The target is the small oxygenase component of the p-cumate 2,3-dioxygenase system.

Target sequence: MTTQAITERLLLRLEAEEFLVEEAAILDEWRMDDWLALFTEDCRYVVPSTDKPDGDPATDLTLVDDDHERLYWRVHRLKSRHAHREFPSSRTRRQISNVRILAADDDGFTATCTVVVYRYRHGQQDHFVGKYVHELVRTPDGLRIKGRRAELDLERLSPNGAISMVF

Starting binder sequence: GSSSSREIAREIVNEILDRLIEEGGGMSALELFLKLMRELDEEDFDDEEEEIEVLMELLKENGIDIDDEEVLEEIVDEIDFLSMIV

Co-folded model of the target and the binder:
């Protein structure tokens, strides 16, 4: 790999990281209209019902599977509820790490990262660990999201599994 | 106080989550909440009171009989957080 090729990949990773960090800030600051504006009109937003990395849409349930119209209404509902309440019920802090470029061409790239969402709610602190996959496209106004997948790493009890918990 | 009521509601929500995990046969509480949220999103309503009634009925169909509006509102907040913010 040439020095020029290595430099190009490093700059692309930095570009991806800058986008992901800004998106995390937008979400942590509850700027829902700014977040929605990051998506293309032909976008897809997916949160699978399991943490299977290779889930088949034909056989796996998804918890969220939005085109732009459904995403718009999800944001609208959240804004309406937030406006009718005196205080936000949650404070979040997203930590973005392990940014990798999975694919790239002249029109954009796909990036993955680790995310940890720290949440404070009603005197409790907890966290959610997961993986984002972003399909990003270049537009005259900057990078936009054509695809966003949030894969949550969930612990579960299995009646017949090897996992055990102390009660 | 609202602080005390919110603490009680949070404890009930956490107990519901633990019970759903135990009863769900390996489905996490997070996935079950997100499944309930998807079903709720497919309803066409723009009234929060109607939304709470639909959530109450969905939970009842899944064996969770709650008619306390403050608790139901906390469940909606949890579902919204998990569906939008992760």
């Amino acid at each position: 790999m040439t020095t020029q090729a290595i430099t190009e990949r490093l700059l692309l990773r930095l570009e991806a990281e800058e986008f992901l960090v800004e998106e995390a800030a937008i979400l942590d600051e509850w700027r829902m209209d700014d977040w929605l504006a990051l998506f293309t009109e032909d976008c897809r937003y997916v949160v699978p019902s399991t943490d299977k990395p290779d889930g088949d849409p034909a056989t796996d349930l998804t918890l969220v599977d939005d085109d732009h119209e459904r995403l718009y209404w999800r944001v609208h509902r959240l804004k309406s509820r937030h406006a009718h309440r005196e205080f936000p019920s949650s404070r979040t802090r997203r930590q973005i790490s392990n940014v990798r470029i999975l694919a790239a061409d002249d029109d954009g790239f796909t990036a993955t990262c680790t995310v940890v969402v720290y949440r404070y709610r009603h005197g409790q602190q907890d966290h959610f660990v997961g993986k984002y996959v972003h399909e990003l496209v270049r537009t005259p106004d900057g990078l936009r999201i054509k695809g966003r997948r949030a894969e949550l790493d969930l612990e579960r009890l299995s009646p017949n599994g090897a996992i055990s918990m102390v009660f | 106080g609202s602080s005390s009521s919110r603490e009680i509601a949070r404890e009930i929500v956490n107990e519901i989550l633990d019970r759903l995990i135990e009863e769900g046969g390996g489905m996490s509480a997070l996935e079950l909440f997100l499944k309930l949220m998807r079903e709720l999103d497919e309803e066409d309503f723009d009234d929060e009171e109607e939304e709470i009634e639909v959530l109450m009925e969905l939970l009842k169909e899944n064996g969770i009989d709650i008619d306390d509006e403050e608790v139901l509102e906390e469940i909606v907040d949890e579902i919204d957080f998990l569906s939008m913010i992760v």

All structures here are predicted, and every verdict on binding is computed from their interfaces rather than measured.

The first design changes the binder's fourth helix: aspartate 80 to leucine, phenylalanine 81 to valine and serine 83 to glycine. The starting binder has no reliable placement on the target, so the old residues have no assignable contacts. Here the mutations lower predicted binding. The placement stays uncertain, and the starting binder remains the working design.

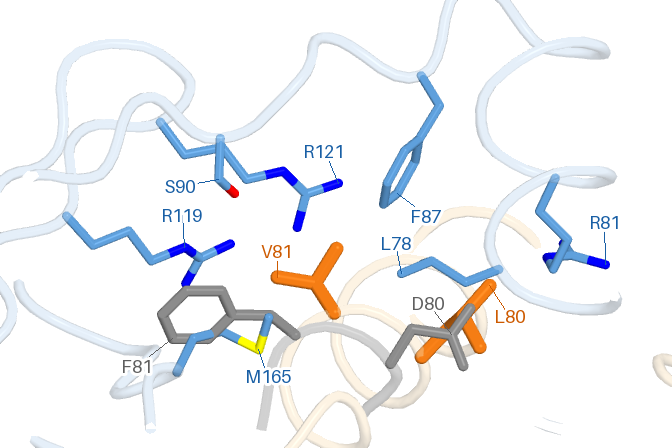
Leu80 and Val81 are shown with target Leu78, Arg81 and Arg119, with old side chains gray, new ones orange and target residues blue. Dashes in these pictures mark polar contacts in a single prediction; the discussion ignores those that don't recur across predictions.

The next design changes valine 86 to threonine at the binder's C-terminus. Introduced alone, this mutation gives a predicted affinity that is conserved. Adding a hydroxyl to a similarly shaped side chain does not settle the binder, and the change is set aside.

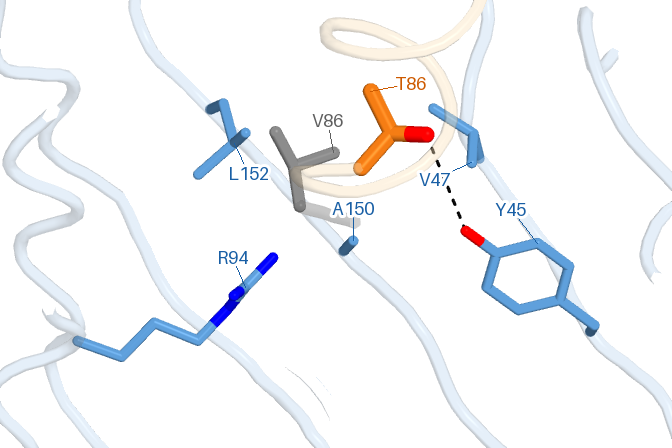
Valine 86 to threonine is shown with target Tyr45, Val47 and Arg94.

Arginine 10 to asparagine removes a positive charge from the first helix. The modelled interaction between the target and this variant is essentially unaffected. No dependable pose emerges, and Arg10 stays.

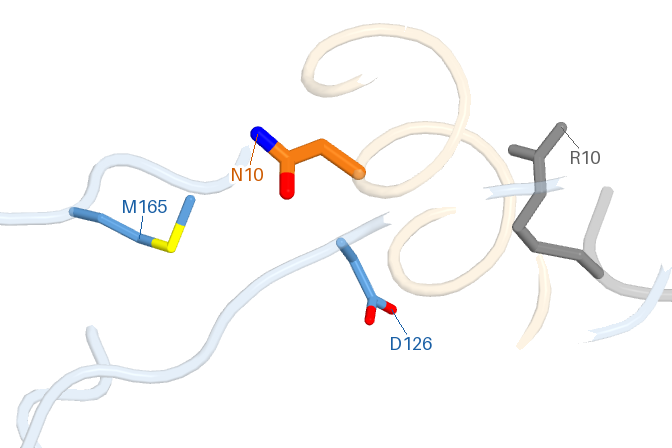
Arginine 10 to asparagine is shown with target Asp126 and Met165, the old binder overlaid on the new pose.

Leucine 40 to glutamine, in the second helix, is combined with glutamate 78 to glutamine and phenylalanine 81 to leucine, in the fourth. Here the mutations lower predicted binding and are dropped. With neither binder reliably placed, contacts cannot explain the decline.

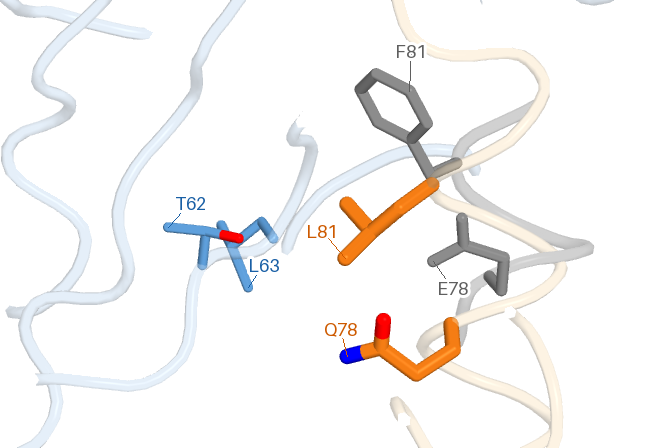
Gln78 and Leu81 are shown with target Thr62 and Leu63, the old binder overlaid on the new pose.

Leucine 34 to phenylalanine, glutamate 51 to leucine and glutamate 73 to histidine enlarge a hydrophobic side chain and remove two acids. Together they give a computed affinity that is compromised. The pose is still unresolved, and none is kept.

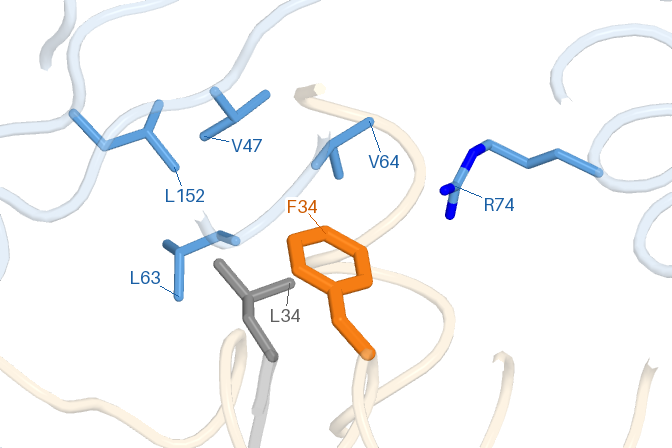
Leucine 34 to phenylalanine is shown with target Leu63, Val64 and Arg74.

Another design joins arginine 38 to glutamine, glutamate 48 to glycine and glutamate 78 to proline. Its predicted interaction with the target suffers, and it is discarded. Glycine and proline tend to destabilize helices, a possible cause that the uncertain pose cannot confirm.

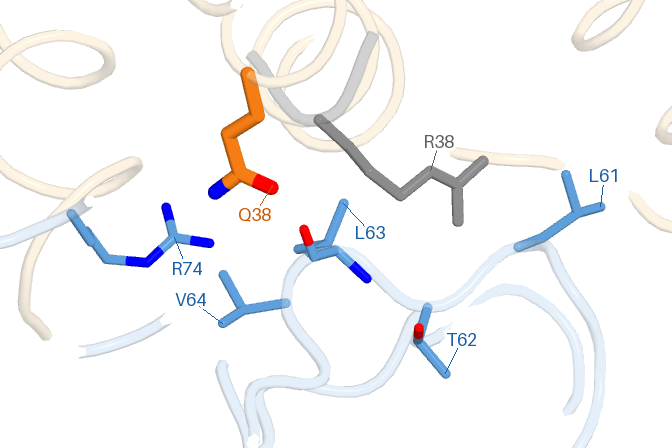
Arginine 38 to glutamine is shown with target Thr62, Leu63 and Arg74.

Arginine 6 to glycine, leucine 34 to isoleucine and glutamate 78 to glutamine alter three different helices. Here the mutations keep predicted binding about steady. The binder still finds no definite position, so the working design stands.

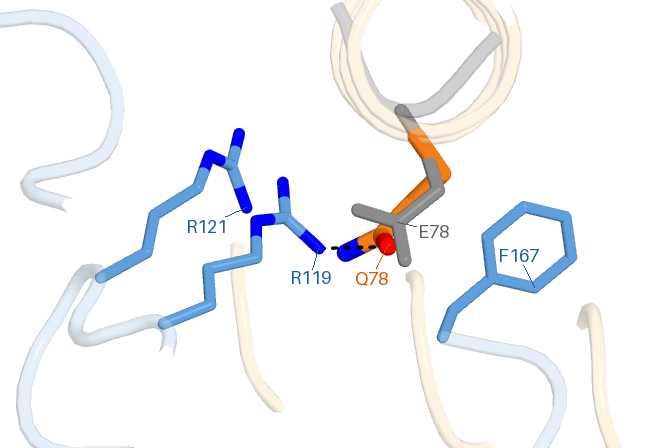
Glutamate 78 to glutamine is shown with target Arg119, Arg121 and Phe167.

In the second helix, glutamate 31 to serine and methionine 37 to lysine accompany aspartate 77 to glutamate and glutamate 78 to alanine in the fourth. The expected affinity is compromised. No trustworthy contacts point to a cause, and all four are dropped.

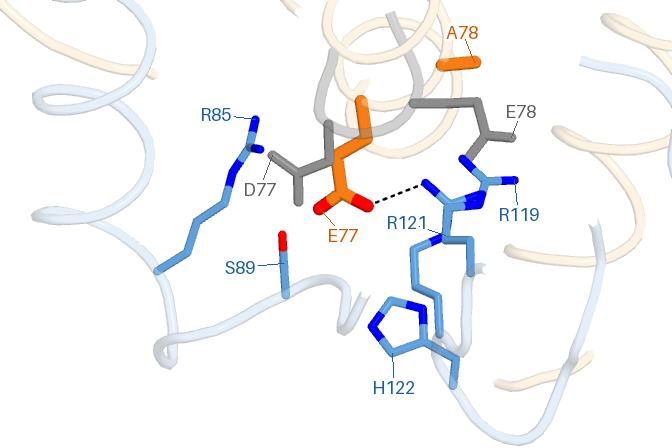
Glu77 and Ala78 are shown with target Arg85, Arg119 and Arg121.

Glutamate 42 to aspartate, glutamate 48 to aspartate and glutamate 73 to aspartate shorten three side chains while preserving their charge. The modelled interaction is largely unaffected. The binding mode stays undefined, and the glutamates remain.

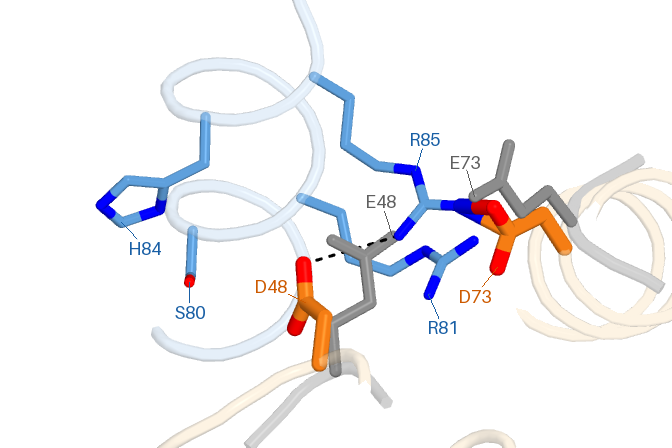
Asp48 and Asp73 are shown with target Arg81, His84 and Arg85.

Arginine 10 to glutamate, glycine 26 to serine, methionine 37 to phenylalanine and valine 86 to isoleucine are made together. Here they keep computed binding roughly steady. Again no pose is credible, and the starting binder is retained.

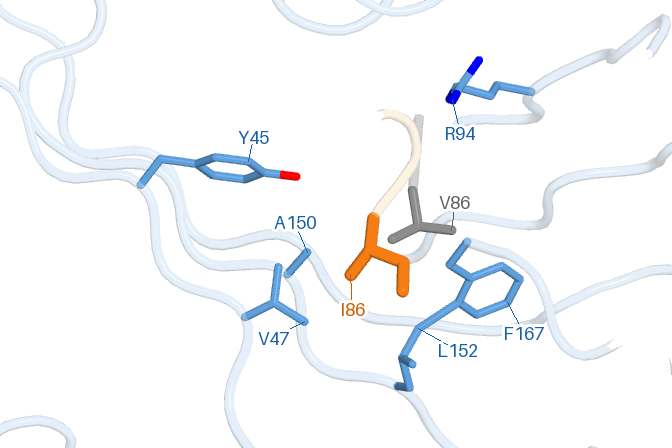
Valine 86 to isoleucine is shown with target Tyr45, Val47 and Leu152.

Glycine 26 to valine and methionine 27 to glutamate, at the start of the second helix, are combined with valine 86 to threonine. Introduced into the binder, they give a predicted affinity that is greatly improved, and this becomes the working design.

The binder now adopts a well-defined pose. Its Val26 rests against target Leu154. Its Glu27 hydrogen-bonds to target Ser49 and Thr50 and to the backbone of Thr50 and Asp51, despite the like charge of Asp51. Binder Thr86 lies against target Tyr45 and Val47, hydrogen-bonds to Arg74, and bonds through its backbone to Tyr45 and Arg148. Since Thr86 alone made little difference, the gain probably needs one or both of the other mutations.

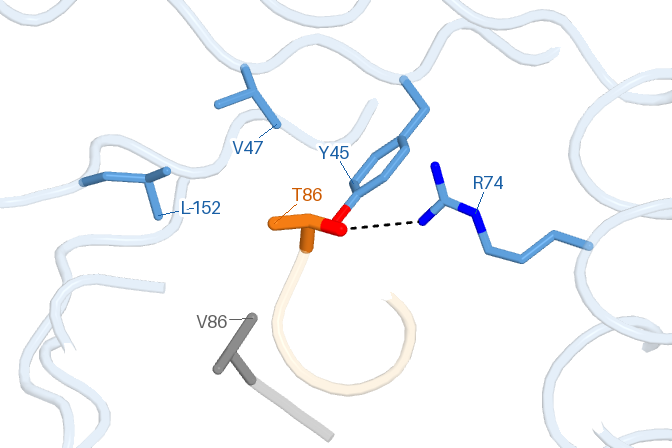
Valine 86 to threonine is shown with target Tyr45, Val47 and Arg74, the old binder overlaid on the new pose.

Glutamate 51 to aspartate shortens a residue in the binder's third helix that forms salt bridges with target Arg77 and Arg81. The predicted interaction suffers badly, so Glu51 stays. The variant has no reliable pose. Charge is unchanged, which suggests that the carboxylate needs glutamate's extra methylene to reach the arginines.

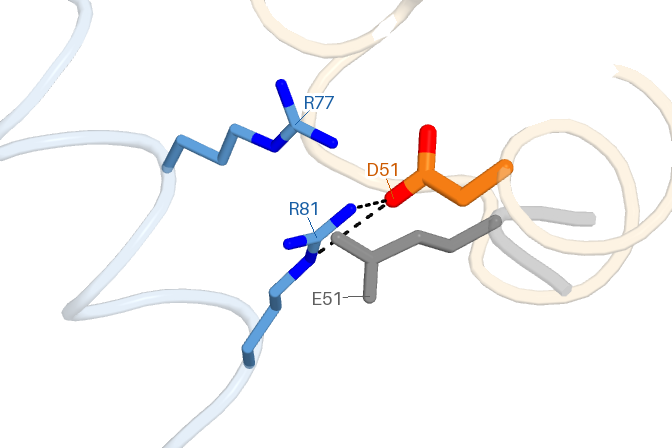
Glutamate 51 to aspartate is shown with target Arg77 and Arg81.

Valine 26 to glutamate replaces the binder side chain that leans on target Leu154. Here the mutation lowers predicted binding and is rejected. Glu26 finds no lasting partner, and binder Leu17 and Glu27 lose their packing against target Ala162 and Asp51, respectively. A charged group is probably a poor substitute for valine on this nonpolar patch.

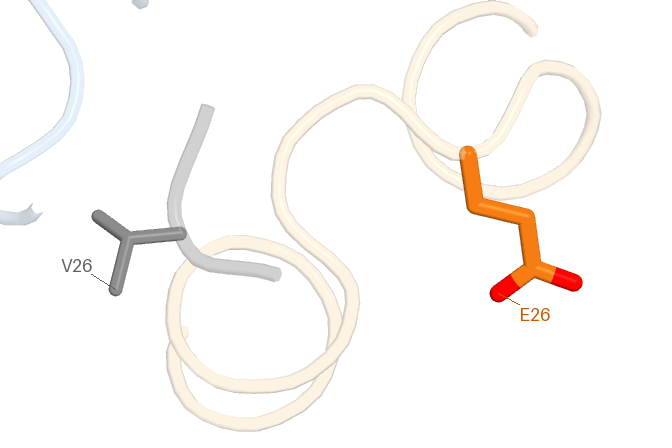
Valine 26 to glutamate is shown with the old binder overlaid on the new pose, and no target residue is near enough to draw.

The next design has arginine 6 to lysine, glutamate 51 to glutamine and isoleucine 85 to leucine. Binder Arg6 touches target His122, and Glu51 pairs with the two arginines. Binder Ile85 nestles against target Val117, Phe128 and Phe167, with a backbone hydrogen bond to Tyr132. The computed affinity is severely compromised, and the set is discarded. The pose becomes uncertain. Losing the charge at position 51 is a plausible cause, given its sensitivity to aspartate, but the other mutations may contribute.

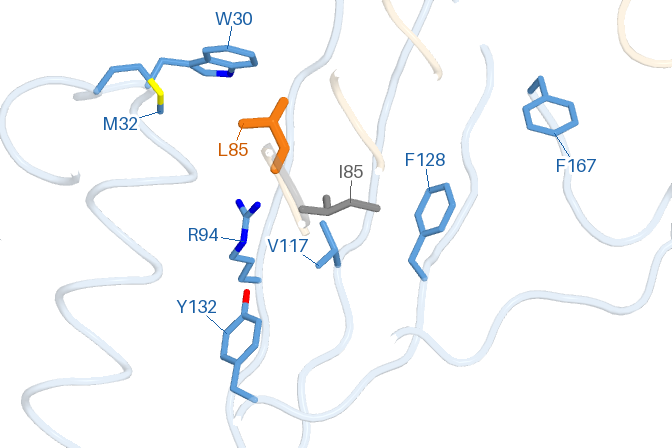
Isoleucine 85 to leucine is shown with target Val117, Phe128 and Phe167.

Isoleucine 21 to leucine, aspartate 80 to tryptophan, leucine 82 to valine and isoleucine 85 to valine come together. In the binder, Ile21 has no persistent target contact, Asp80 forms salt bridges with target Arg77 and Arg81, and Leu82 shares target Phe167 with Ile85. The modelled interaction suffers heavily, and none is kept. No firm placement survives. Tryptophan cannot form those salt bridges, and the smaller valines may pack less fully, though the effects cannot be separated.

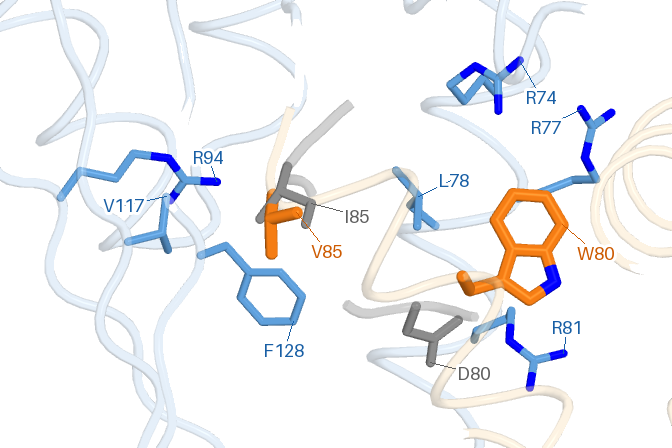
Trp80 and Val85 are shown with target Arg77, Arg81, Val117 and Phe128.

Glutamate 27 to histidine, glutamate 48 to glutamine and threonine 86 to tryptophan alter three contacting residues. Binder Glu27 bonds to the target's Ser49–Asp51 loop, Glu48 touches target His84, and Thr86 sits by target Tyr45, Val47 and Arg74. Here the mutations sharply lower predicted binding and are dropped. The defined pose is lost, perhaps because histidine cannot reproduce the loop's hydrogen bonds or because tryptophan crowds the threonine's site.

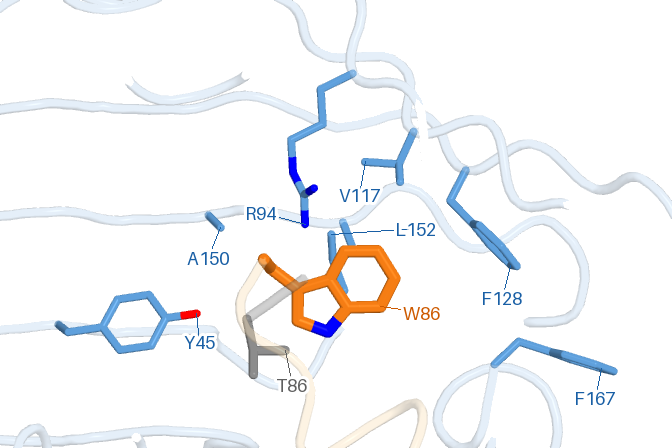
Threonine 86 to tryptophan is shown with target Tyr45, Arg94 and Phe128.

Glutamate 31 to arginine reverses the charge of a second-helix residue lying against target Leu63. Introduced into the binder, it gives a predicted affinity that is improved, and the variant becomes the working design. Arg31 still packs against Leu63. Elsewhere, binder Arg6 gains contact with target Phe87, but binder Arg10 approaches the like charges of target Arg119 and Arg121. Binder Asp41 and Asp77 lose salt bridges to target Arg74 and Arg81, respectively. These shifts do not readily explain the gain.

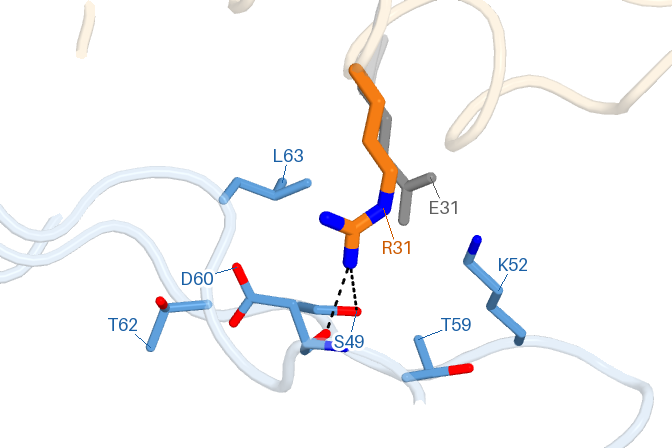
Glutamate 31 to arginine is shown with target Asp60, Thr62 and Leu63.

Arginine 10 to methionine, aspartate 18 to glutamine, valine 76 to leucine and serine 83 to alanine are combined. Binder Arg10 touches target Gln124 near the two arginines, Asp18 grazes target Ala162, and Val76 meets target Arg81. Binder Ser83 lies against target Arg74 and Leu78, bonding to Arg74 through its backbone. The predicted interaction benefits, and all four are kept.

Binder Met10 now packs against target Arg121, His122 and Gln124. Leu76 and Ala83 preserve their predecessors' contacts, while Gln18 has no steady partner. Binder Asp77 regains its salt bridge to target Arg81, though it loses hydrogen bonds to Ser90, and binder Glu78 gains one to target Arg121. Relief of repulsion at position 10 may help, but no variant isolates it, and removing that arginine did little before the binder had a defined pose.

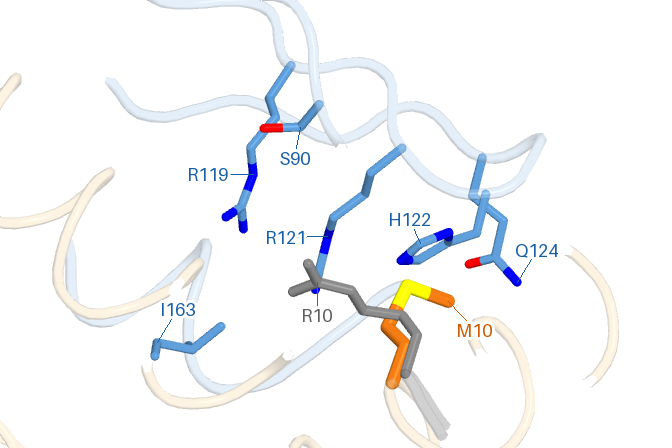
Arginine 10 to methionine is shown with target Arg119, Arg121, His122 and Gln124.

This design is the best overall, with a confidently modelled interface and far stronger predicted binding than the start. It carries Met10, Gln18, Val26, Glu27, Arg31, Leu76, Ala83 and Thr86.

Final binder sequence: GSSSSREIAMEIVNEILQRLIEEGGVESALRLFLKLMRELDEEDFDDEEEEIEVLMELLKENGIDIDDEEVLEEILDEIDFLAMIT

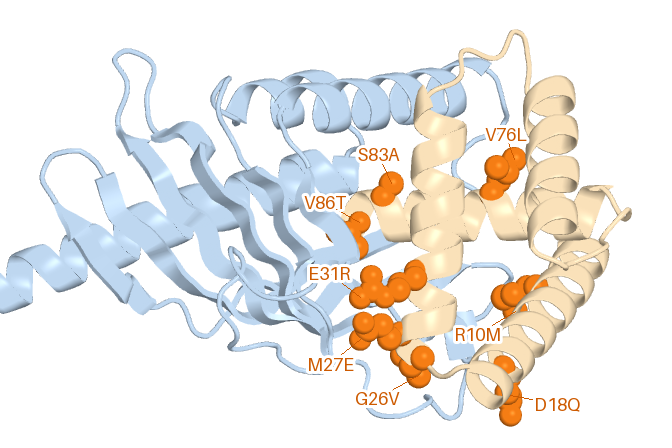
The final complex shows the target in pale blue and the binder in pale orange, with side chains that differ from the start as orange spheres.

The predictions favor a binder that meets this target's arginines with well-placed acids. Binder Glu51 and Asp80 pair with target Arg77 and Arg81, supported by Glu48 and Asp77 at target Arg81 and Arg85, and by Glu74 and Glu78 at target Arg121. The clearest requirement is glutamate at position 51, where even aspartate is costly.

Nonpolar side chains fill the rest of the modelled interface: binder Val26 against target Leu154, Leu30 and Leu34 against target Leu63, Phe81 and Ile85 against target Phe128, and Met84 against target Trp30 and Met32. Binder Glu27 and Thr86 add hydrogen bonds, while arginine is preferred to glutamate at position 31 for unclear reasons. The predictions argue against shortening Glu51 or putting an acid at position 26. More tentatively, because the evidence comes from combined mutations, they discourage positive charge at position 10, tryptophan at 80 or 86, and reshaping Ile85.